# Reshaping a minibinder against archease

The surface that this binder covers on archease from Thermoprotei is one face of a helix together with the edge of a neighbouring strand. Aromatic side chains lie in the middle of the patch, glutamates flank them, and the strand offers a lysine and an accessible stretch of backbone.

Target sequence: MKVKYRFLDHPADAFIEAYGDSLEELLENSALAMFDVMVDVSKVEPKVEREVEAKGFDLENLLYNWLEEWLFYYYSESLVFSRFKVEQIVKRNEEYTVKAKGWGEFFNPEKHEPEVEVKAATYCQMFIGKVNDKWIARFILDI

Starting binder, 73 residues in four helices: SASEPLAELKPRFVELKETANAEELMEFARRYVDAHGITPREIEEAIEEYGRSDDKDGLAFAYVLKRVLRELQ

Co-folded model of the target and the binder:
């Protein structure tokens, strides 16, 4: 029932708008959307667990670093993810720290129906914030 | 510039990646970030170049370097 994200029109790159009832859920849905750019996430089984810790000096920097933590696993281990759980978000001395787990499996082109590869997250047109009691993020991924 | 030192190190990273786990790749990268003074800007430039050339191994190398650099902050 609840929409997690949508793809917006962009002439060259992937432009995502993601949603959440909390910052935790927003981050989870943002990471899911990024992998859905690359593969059919419904075909990715949550078998292999990985952990990340992402930090940011503001919410935009946090979102950028959060997405790149998962791109690290994609490029270094050929992992694609279909489930995320943000376990903790703390803000200390103006710095956010997020601890999370993700579940997925090793990339299999014959199973996962690959689309395009995300090369990097960008700050271009990035927005992240709470609007009328809902968390929204907009971000462009370099493909 | 960043492209010259990274271009010399990348083939060694790619060879190591064939047999190494993520921690071993990180340890390789730690030695070279310190030794060559690799900067965040150089890594971002490498990501752009490797992305433009569709160099997946280069992107893997750059993302490992980037994670190492963040750990050193």
């Amino acid at each position: 029932m609840k929409v997690k994200y949508r793809f917006l029109d962009h002439p060259a790159d992937a432009f995502i708008e993601a949603y959440g009832d909390s910052l935790e859920e927003l981050l989870e849905n943002s990471a899911l959307a990024m992998f859905d750019v690359m593969v059919d996430v419904s075909k990715v089984e949550p078998k292999v667990e990985r952990e990340v810790e992402a930090k940011g000096f503001d919410l935009e920097n946090l979102l950028y670093n959060w997405l790149e933590e998962w791109l690290f696993y994609y490029y270094s281990e050929s992992l694609v993810f279909s489930r995320f759980k943000v376990e903790q978000i703390v803000k200390r001395n103006e710095e956010y720290t997020v601890k999370a787990k993700g579940w997925g499996e090793f990339f299999n082109p014959e199973k996962h129906e690959p689309e395009v590869e995300v090369k990097a997250a960008t700050y271009c047109q990035m927005f992240i914030g709470k609007v009328n009691d809902k968390w929204i993020a907009r971000f462009i991924l370099d493909i | 510039s960043a492209s010259e030192p990274l271009a010399e190190l990348k083939p060694r990273f790619v060879e190591l990646k064939e047999t190494a786990n993520a921690e071993e790749l990180m340890e390789f990268a730690r030695r070279y970030v310190d030794a060559h003074g690799i900067t965040p800007r150089e890594i971002e430039e490498a990501i752009e170049e490797y992305g433009r050339s569709d160099d997946k191994d280069g992107l893997a190398f750059a993302y490992v370097l980037k994670r190492v650099l963040r750990e050193l902050q």

Every structure and outcome described here is a computed picture of the interface, and none is a laboratory measurement.

At the start, the binder's fourth helix lies across target Phe72 and Tyr75, with basic side chains facing target Glu68, Glu69 and Glu117. Its second helix reaches target Phe72 and Glu77. Each round makes one swap in the incumbent, the best binder so far, and is judged against it.

## Round 1: Val64→Met

Val64→Met, in the fourth helix, brings a predicted loss of affinity. Valine rests against target Phe72. Methionine keeps that contact and reaches target Ser76 as well, but a hydrogen bond between binder Glu44 and target Tyr64 disappears. The longer chain may nudge the helices out of their fit, so added contact need not mean better recognition. Valine stays.

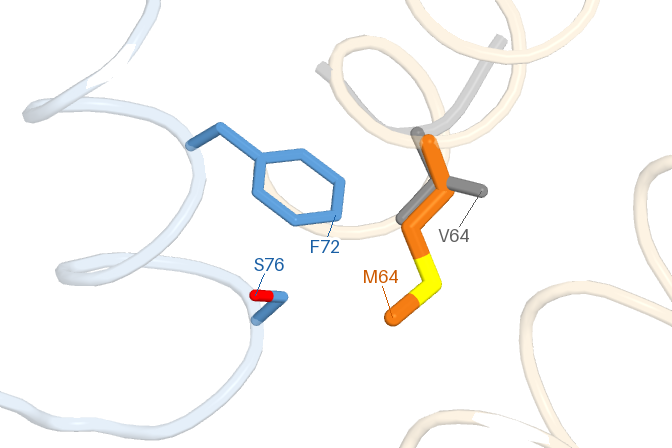
Val64→Met beside target Phe72 and Ser76, with the old side chain in gray, the new one in orange and target residues in blue. Only one of the repeated predictions is pictured each time, with dashes for its possible hydrogen bonds; the text goes by what most predictions agree on, which may be fewer bonds.

## Round 2: Glu71→Gln

Following Glu71→Gln, near the end of the fourth helix, the complex is predicted to be more stable. Neither side chain holds a contact with the target, but nearby binder Arg67 now lies against target Tyr73 and hydrogen-bonds to it. Removing a negative charge plausibly frees the arginine or eases the approach to an acidic surface. Gln71 is carried forward.

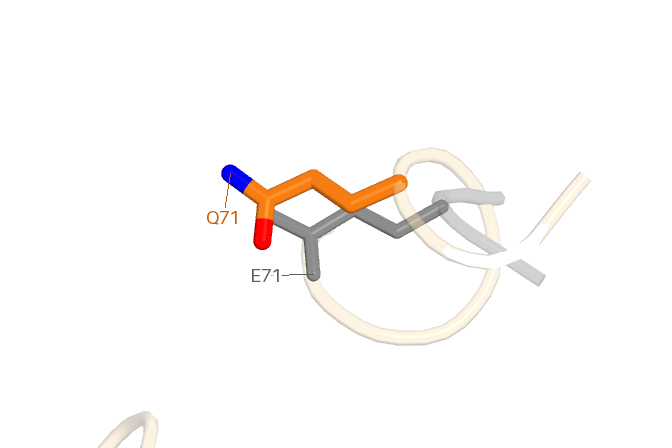
Glu71→Gln, with no target residue near enough to draw.

## Round 3: Arg67→Leu

Arg67→Leu, in the fourth helix, is predicted to hurt binding badly. Arginine forms a salt bridge with target Glu69, hydrogen-bonds to that residue's backbone and to Tyr73, and lies against Phe72 and Tyr73. Leucine retains only the Phe72 contact, and binder Met26, Gly51 and Lys56 each lose an interaction too. A hydrocarbon side chain apparently serves the aromatic part of this site while leaving its acid unanswered. The incumbent stands.

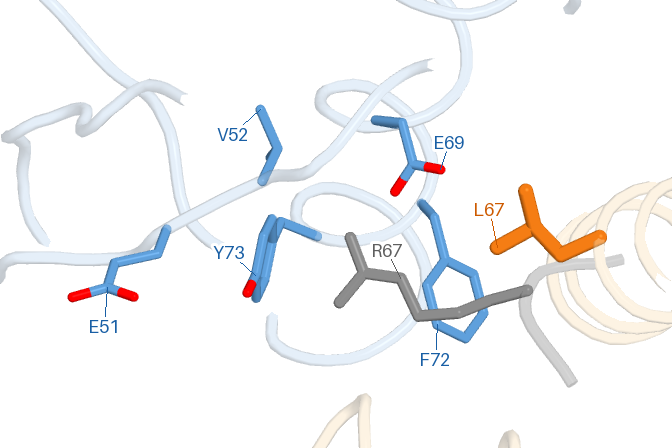
Arg67→Leu with target residues including Glu69, Phe72 and Tyr73.

## Round 4: Tyr63→Leu

With Tyr63→Leu, midway along the fourth helix, interaction with the target is expected to be strongly disfavoured. Tyrosine nestles among target Glu68, Leu71 and Tyr75 and hydrogen-bonds to the backbone of target Lys119. The leucine variant cannot be placed on the target reliably, so its contacts are unknown. Probably it is too short to span helix and strand, and it has no polar tip. Tyrosine is retained.

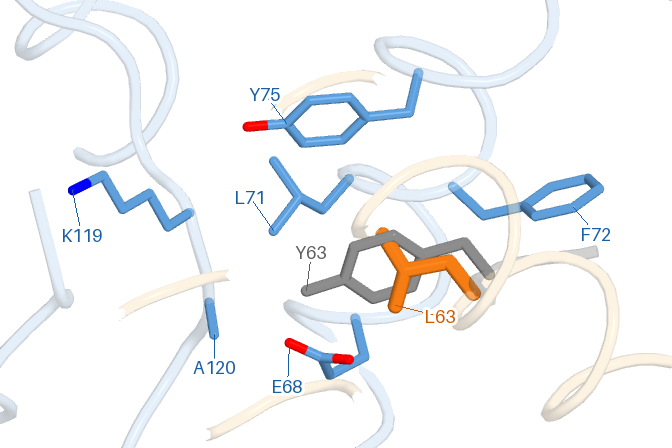
Tyr63→Leu among target Glu68, Leu71, Phe72, Tyr75, Lys119 and Ala120.

## Round 5: Lys66→Tyr

Against the incumbent, Lys66→Tyr is predicted to make a much poorer binder. From the fourth helix, lysine lies along target Glu68, pairs with its charge and hydrogen-bonds to target Tyr64. Tyrosine only grazes target Tyr64, Asn65 and Glu68. The ring seems to give up a salt bridge without finding a surface to settle on, and the swap is dropped.

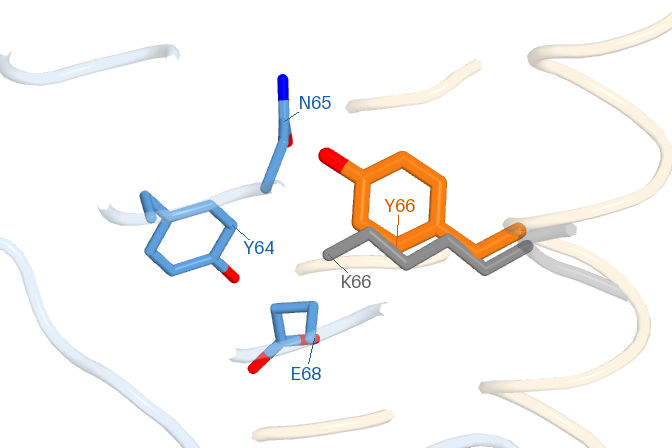
Lys66→Tyr near target Tyr64, Asn65 and Glu68.

## Round 6: Ile38→Leu

Ile38→Leu, in a binder loop, registers as a predicted gain in affinity. Neither isomer engages the target consistently, yet the interface shifts. Binder Ala22 meets target Phe72, binder Leu25 meets target Ser76, and binder Lys56 hydrogen-bonds to target Tyr74. In exchange, binder Gly51 and Lys66 lose hydrogen bonds, and binder Val64 eases off target Phe72. A change in internal packing may be bringing the second helix closer. Leu38 joins the incumbent.

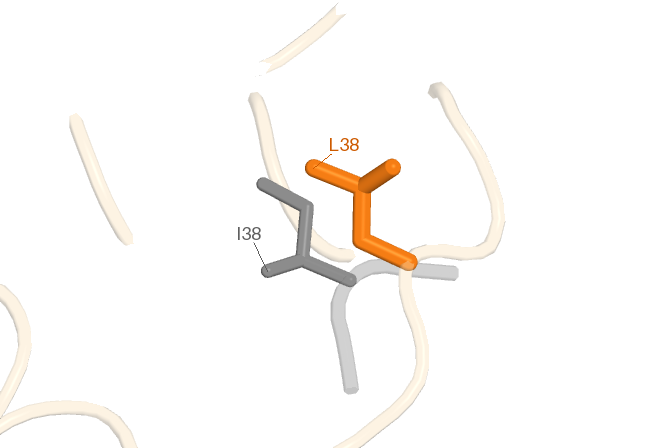
Ile38→Leu, with the old binder laid onto the new pose and no target residue within drawing range.

## Round 7: Tyr63→Phe

After Tyr63→Phe, the modelled complex is less stable. Phenylalanine preserves the contacts with target Glu68, Leu71, Phe72 and Tyr75 and also touches Lys119, but the hydrogen bonds to Glu68 and the Lys119 backbone are gone. The two residues differ only by a hydroxyl, which suggests that this group matters. The loss is milder than with leucine, so the ring probably contributes too. Tyrosine stays.

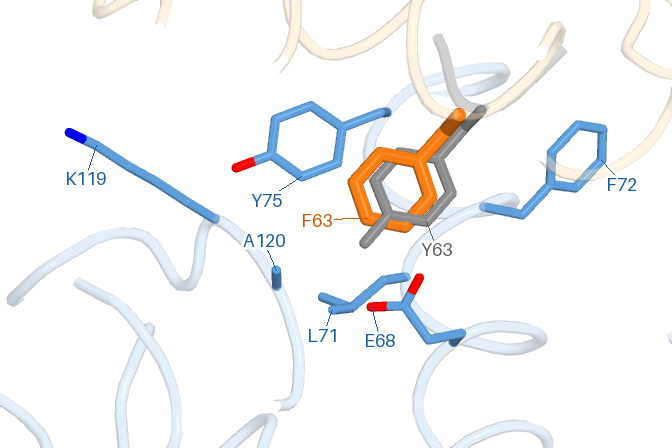
Tyr63→Phe surrounded by target Glu68, Leu71, Phe72, Tyr75, Lys119 and Ala120.

## Round 8: Lys66→Trp

Lys66→Trp severely impairs computed binding. Lysine's salt bridge to target Glu68 gives way to an indole spread over target Asn65, Glu68 and Glu69, while binder Ala22 and Leu25 lose contacts. As with tyrosine here, a neutral ring appears to be a poor partner for a polar, acidic patch, even when it covers more of it. Lysine remains.

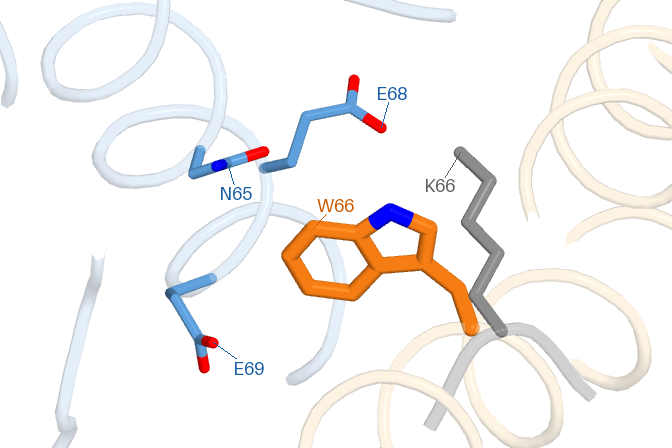
Lys66→Trp next to target Asn65, Glu68 and Glu69.

## Round 9: Tyr63→Asp

In the Tyr63→Asp variant, association is predicted to be heavily disfavoured. Tyrosine has both ring contacts and hydrogen bonds, whereas no trustworthy arrangement of the complex emerges for aspartate. A likely reading is that the swap empties the aromatic site and also brings a negative charge close to target Glu68. It is discarded.

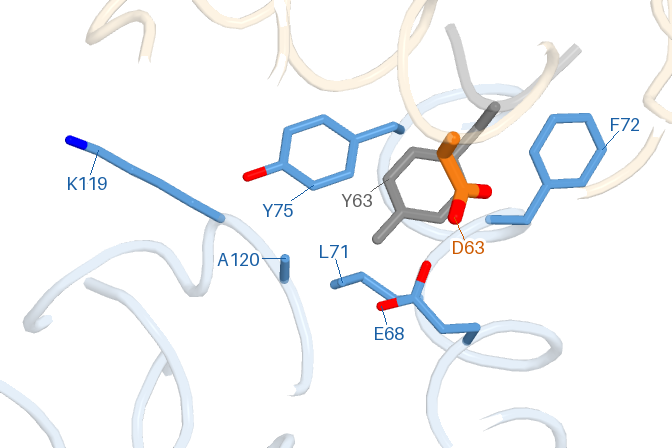
Tyr63→Asp with target Glu68, Leu71, Phe72, Tyr75, Lys119 and Ala120.

## Round 10: Val64→Leu

Compared with the incumbent, Val64→Leu is expected to give a weaker binder. Valine by now only brushes target Phe72 and Ser76. Leucine sits more fully against Phe72, but binder Lys17 loses its contact with Ser76. Leucine and methionine both gain locally and lose elsewhere, which suggests there is little room for extra bulk here. Valine is kept.

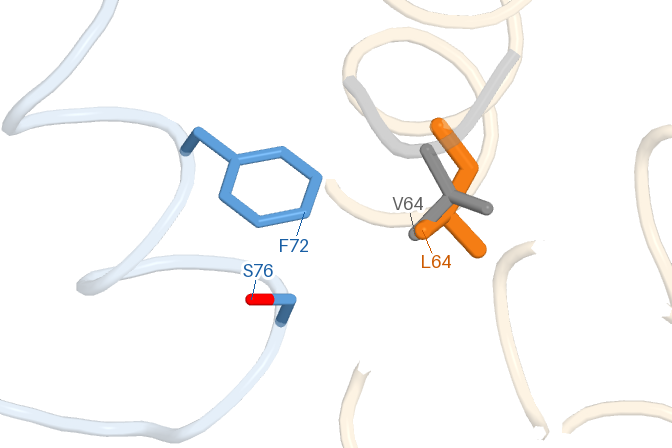
Val64→Leu facing target Phe72 and Ser76.

## Round 11: Lys56→Pro

For Lys56→Pro, early in the fourth helix, the prediction is a gain in affinity. Lysine lies against target Tyr74, Tyr75 and Glu117, with a hydrogen bond to the first and a salt bridge to the last. Proline merely skims Tyr75 and Glu117, so the contacts do not explain the result. Proline often suits the first turn of a helix, and it may stiffen the segment that presents the main binding face. Pro56 is adopted.

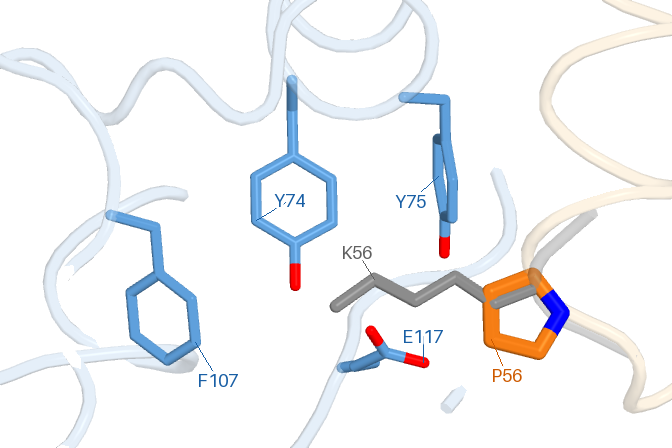
Lys56→Pro near target Tyr74, Tyr75, Phe107 and Glu117.

## Round 12: Leu6→Phe

Following Leu6→Phe, in the first helix, the complex is computed to be about as stable as before. Neither residue has a lasting contact with the target. Binder Ala22 loses its touch on target Tyr73 at no evident cost. The incumbent keeps leucine.

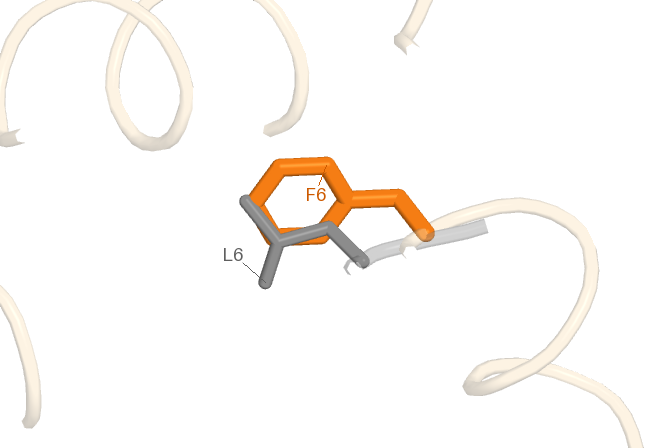
Leu6→Phe, too far from the target for any of its residues to appear.

## Round 13: Met26→Val

Met26→Val, in the second helix, is predicted to help binding. Both side chains rest on target Phe72, so the contacts alone offer no reason. Valine may provide the same hydrophobic support with less flexibility to surrender on binding. Val26 enters the incumbent.

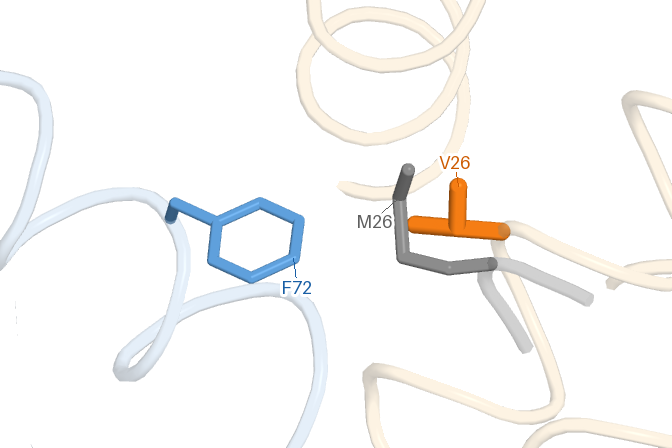
Met26→Val against target Phe72.

## Round 14: Glu42→Asp

With Glu42→Asp, in the third helix, the interaction is expected to be essentially unaffected. The charge is conserved, and neither acid holds on to the target. A backbone hydrogen bond appears between binder Ala22 and target Glu77 without a clear benefit, and the swap is not kept.

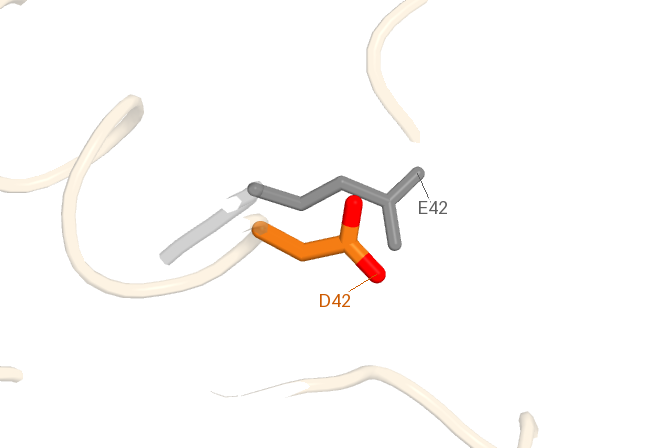
Glu42→Asp, with no target residue close enough to show.

## Round 15: Ala62→Met

Relative to the incumbent, Ala62→Met is predicted to leave binding much the same. Although it adjoins binder Tyr63 on the fourth helix, neither alanine nor methionine makes a persistent target contact. Successive helical residues point about a hundred degrees apart, so this one probably faces away from the site. Alanine stays.

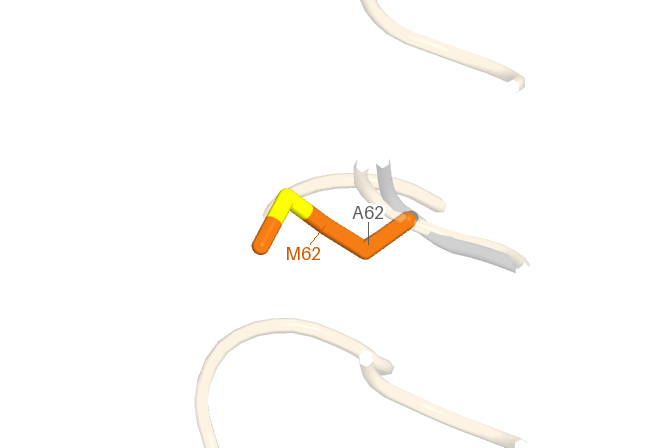
Ala62→Met, with the target outside drawing range.

## Round 16: Glu49→Tyr

Glu49→Tyr, in the third helix, signals no real change in predicted affinity. Neither residue settles against the target. Unlike Glu71→Gln, this removal of an acid brings no modelled benefit, which suggests that where a charge sits matters more than the total. Glutamate is retained.

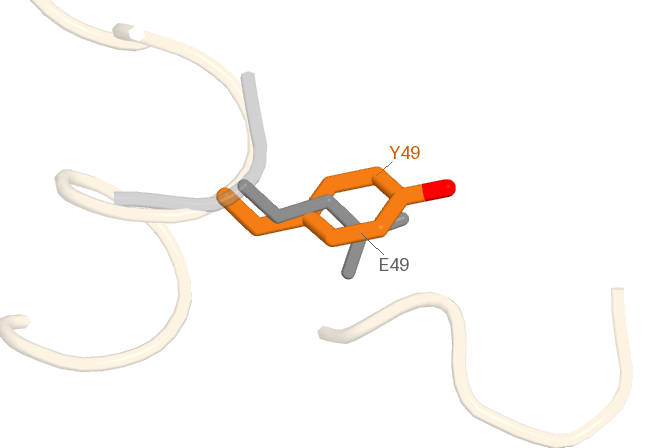
Glu49→Tyr, with no target residue nearby to draw.

## Round 17: Glu4→Arg

After Glu4→Arg, the modelled complex is about equally stable. This first-helix position has no sustained target contact with either charge. Adding a positive residue seems to achieve little when it has no acid on the target to pair with. The incumbent is unchanged.

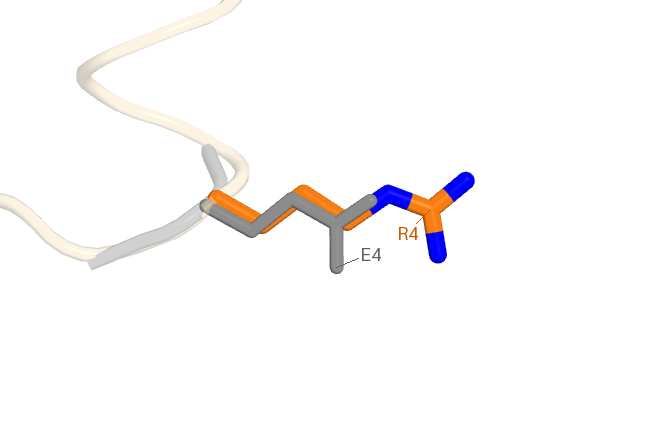
Glu4→Arg, with no target residue close enough to be included.

## Round 18: Tyr63→Val

Tyr63→Val is computed to weaken binding greatly. Valine still touches target Phe72 and Tyr75, but it gives up Glu68, Leu71 and the hydrogen bond to the Lys119 backbone. Binder Lys17 also parts from target Ser76, and binder Ala22 from target Tyr73. A short branched side chain apparently reaches only the near edge of the site that tyrosine fills. The swap is rejected.

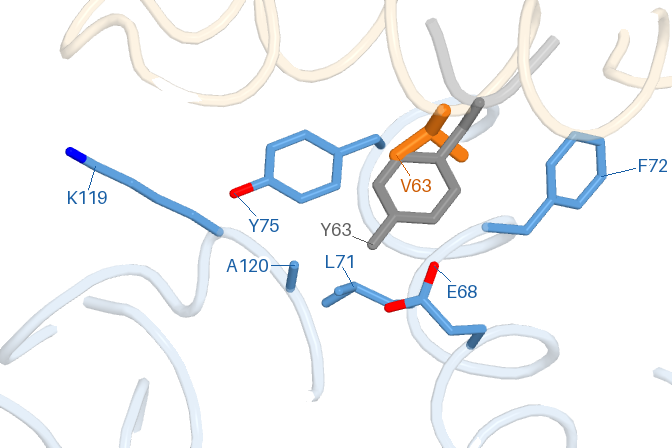
Tyr63→Val amid target Glu68, Leu71, Phe72, Tyr75, Lys119 and Ala120.

## Round 19: Arg67→Ser

Under Arg67→Ser, interaction with the target is predicted to be disfavoured. Arginine pairs with target Glu69 and leans on Phe72, whereas serine hardly reaches the ring. A new backbone hydrogen bond between binder Ala22 and target Glu77 does not make up the difference. Serine and leucine both forfeit the salt bridge, a likely common cause. The loss is smaller here, though the incumbents differ. Arginine stays.

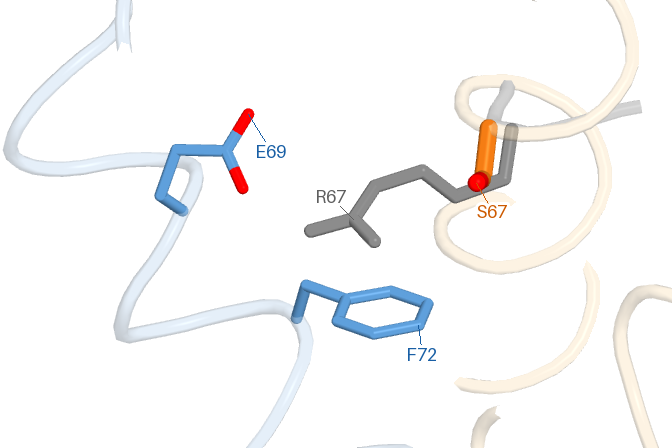
Arg67→Ser beside target Glu69 and Phe72.

## The resulting design

The best design overall is the one from round 13, combining Glu71→Gln, Ile38→Leu, Lys56→Pro and Met26→Val. It is predicted to bind far better than the start, and its interface is modelled with confidence.

Final sequence: SASEPLAELKPRFVELKETANAEELVEFARRYVDAHGLTPREIEEAIEEYGRSDDPDGLAFAYVLKRVLRQLQ

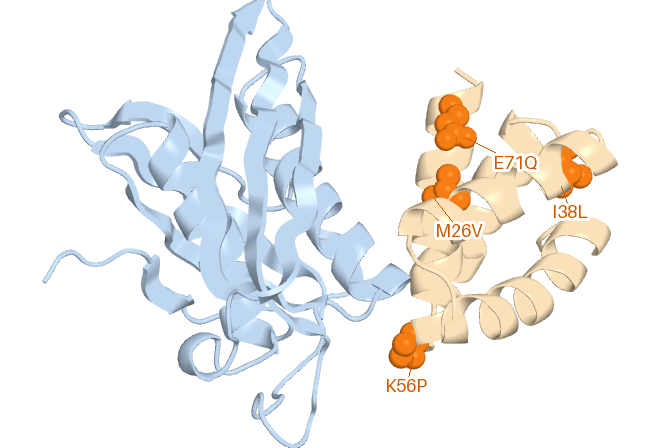
The whole final complex, with the target in pale blue, the binder in pale orange and the side chains that differ from the start as orange spheres.

## What this surface asks of a binder

The predictions favour a tyrosine at binder position 63, its ring among target Leu71, Phe72 and Tyr75 and its hydroxyl reaching Glu68 and the Lys119 backbone. Phenylalanine is a partial substitute, while leucine, valine and aspartate fare far worse.

They also favour long, positive side chains facing the target's acids: binder Lys66 for target Glu68, and binder Arg67 for target Glu69. Salt bridges from binder Arg70 to target Glu69 and from binder Asp54 to target Lys119 complete the charged rim, though neither was varied.

Around the target's aromatic centre, modest hydrophobic side chains do well, with valine preferred at binder positions 26 and 64. Binder Leu59 and Ala60 cover target Tyr75, and binder Lys17, Ala22 and Leu25 close over the end of the target helix, all untested by swaps. Proline at 56, leucine at 38 and glutamine at 71 are favoured despite little or no direct contact, probably because they shape how the binding face is presented.

The predictions argue against extra bulk at binder position 64, aromatic rings at 66, uncharged replacements at 67, and the loss of either ring or hydroxyl at 63.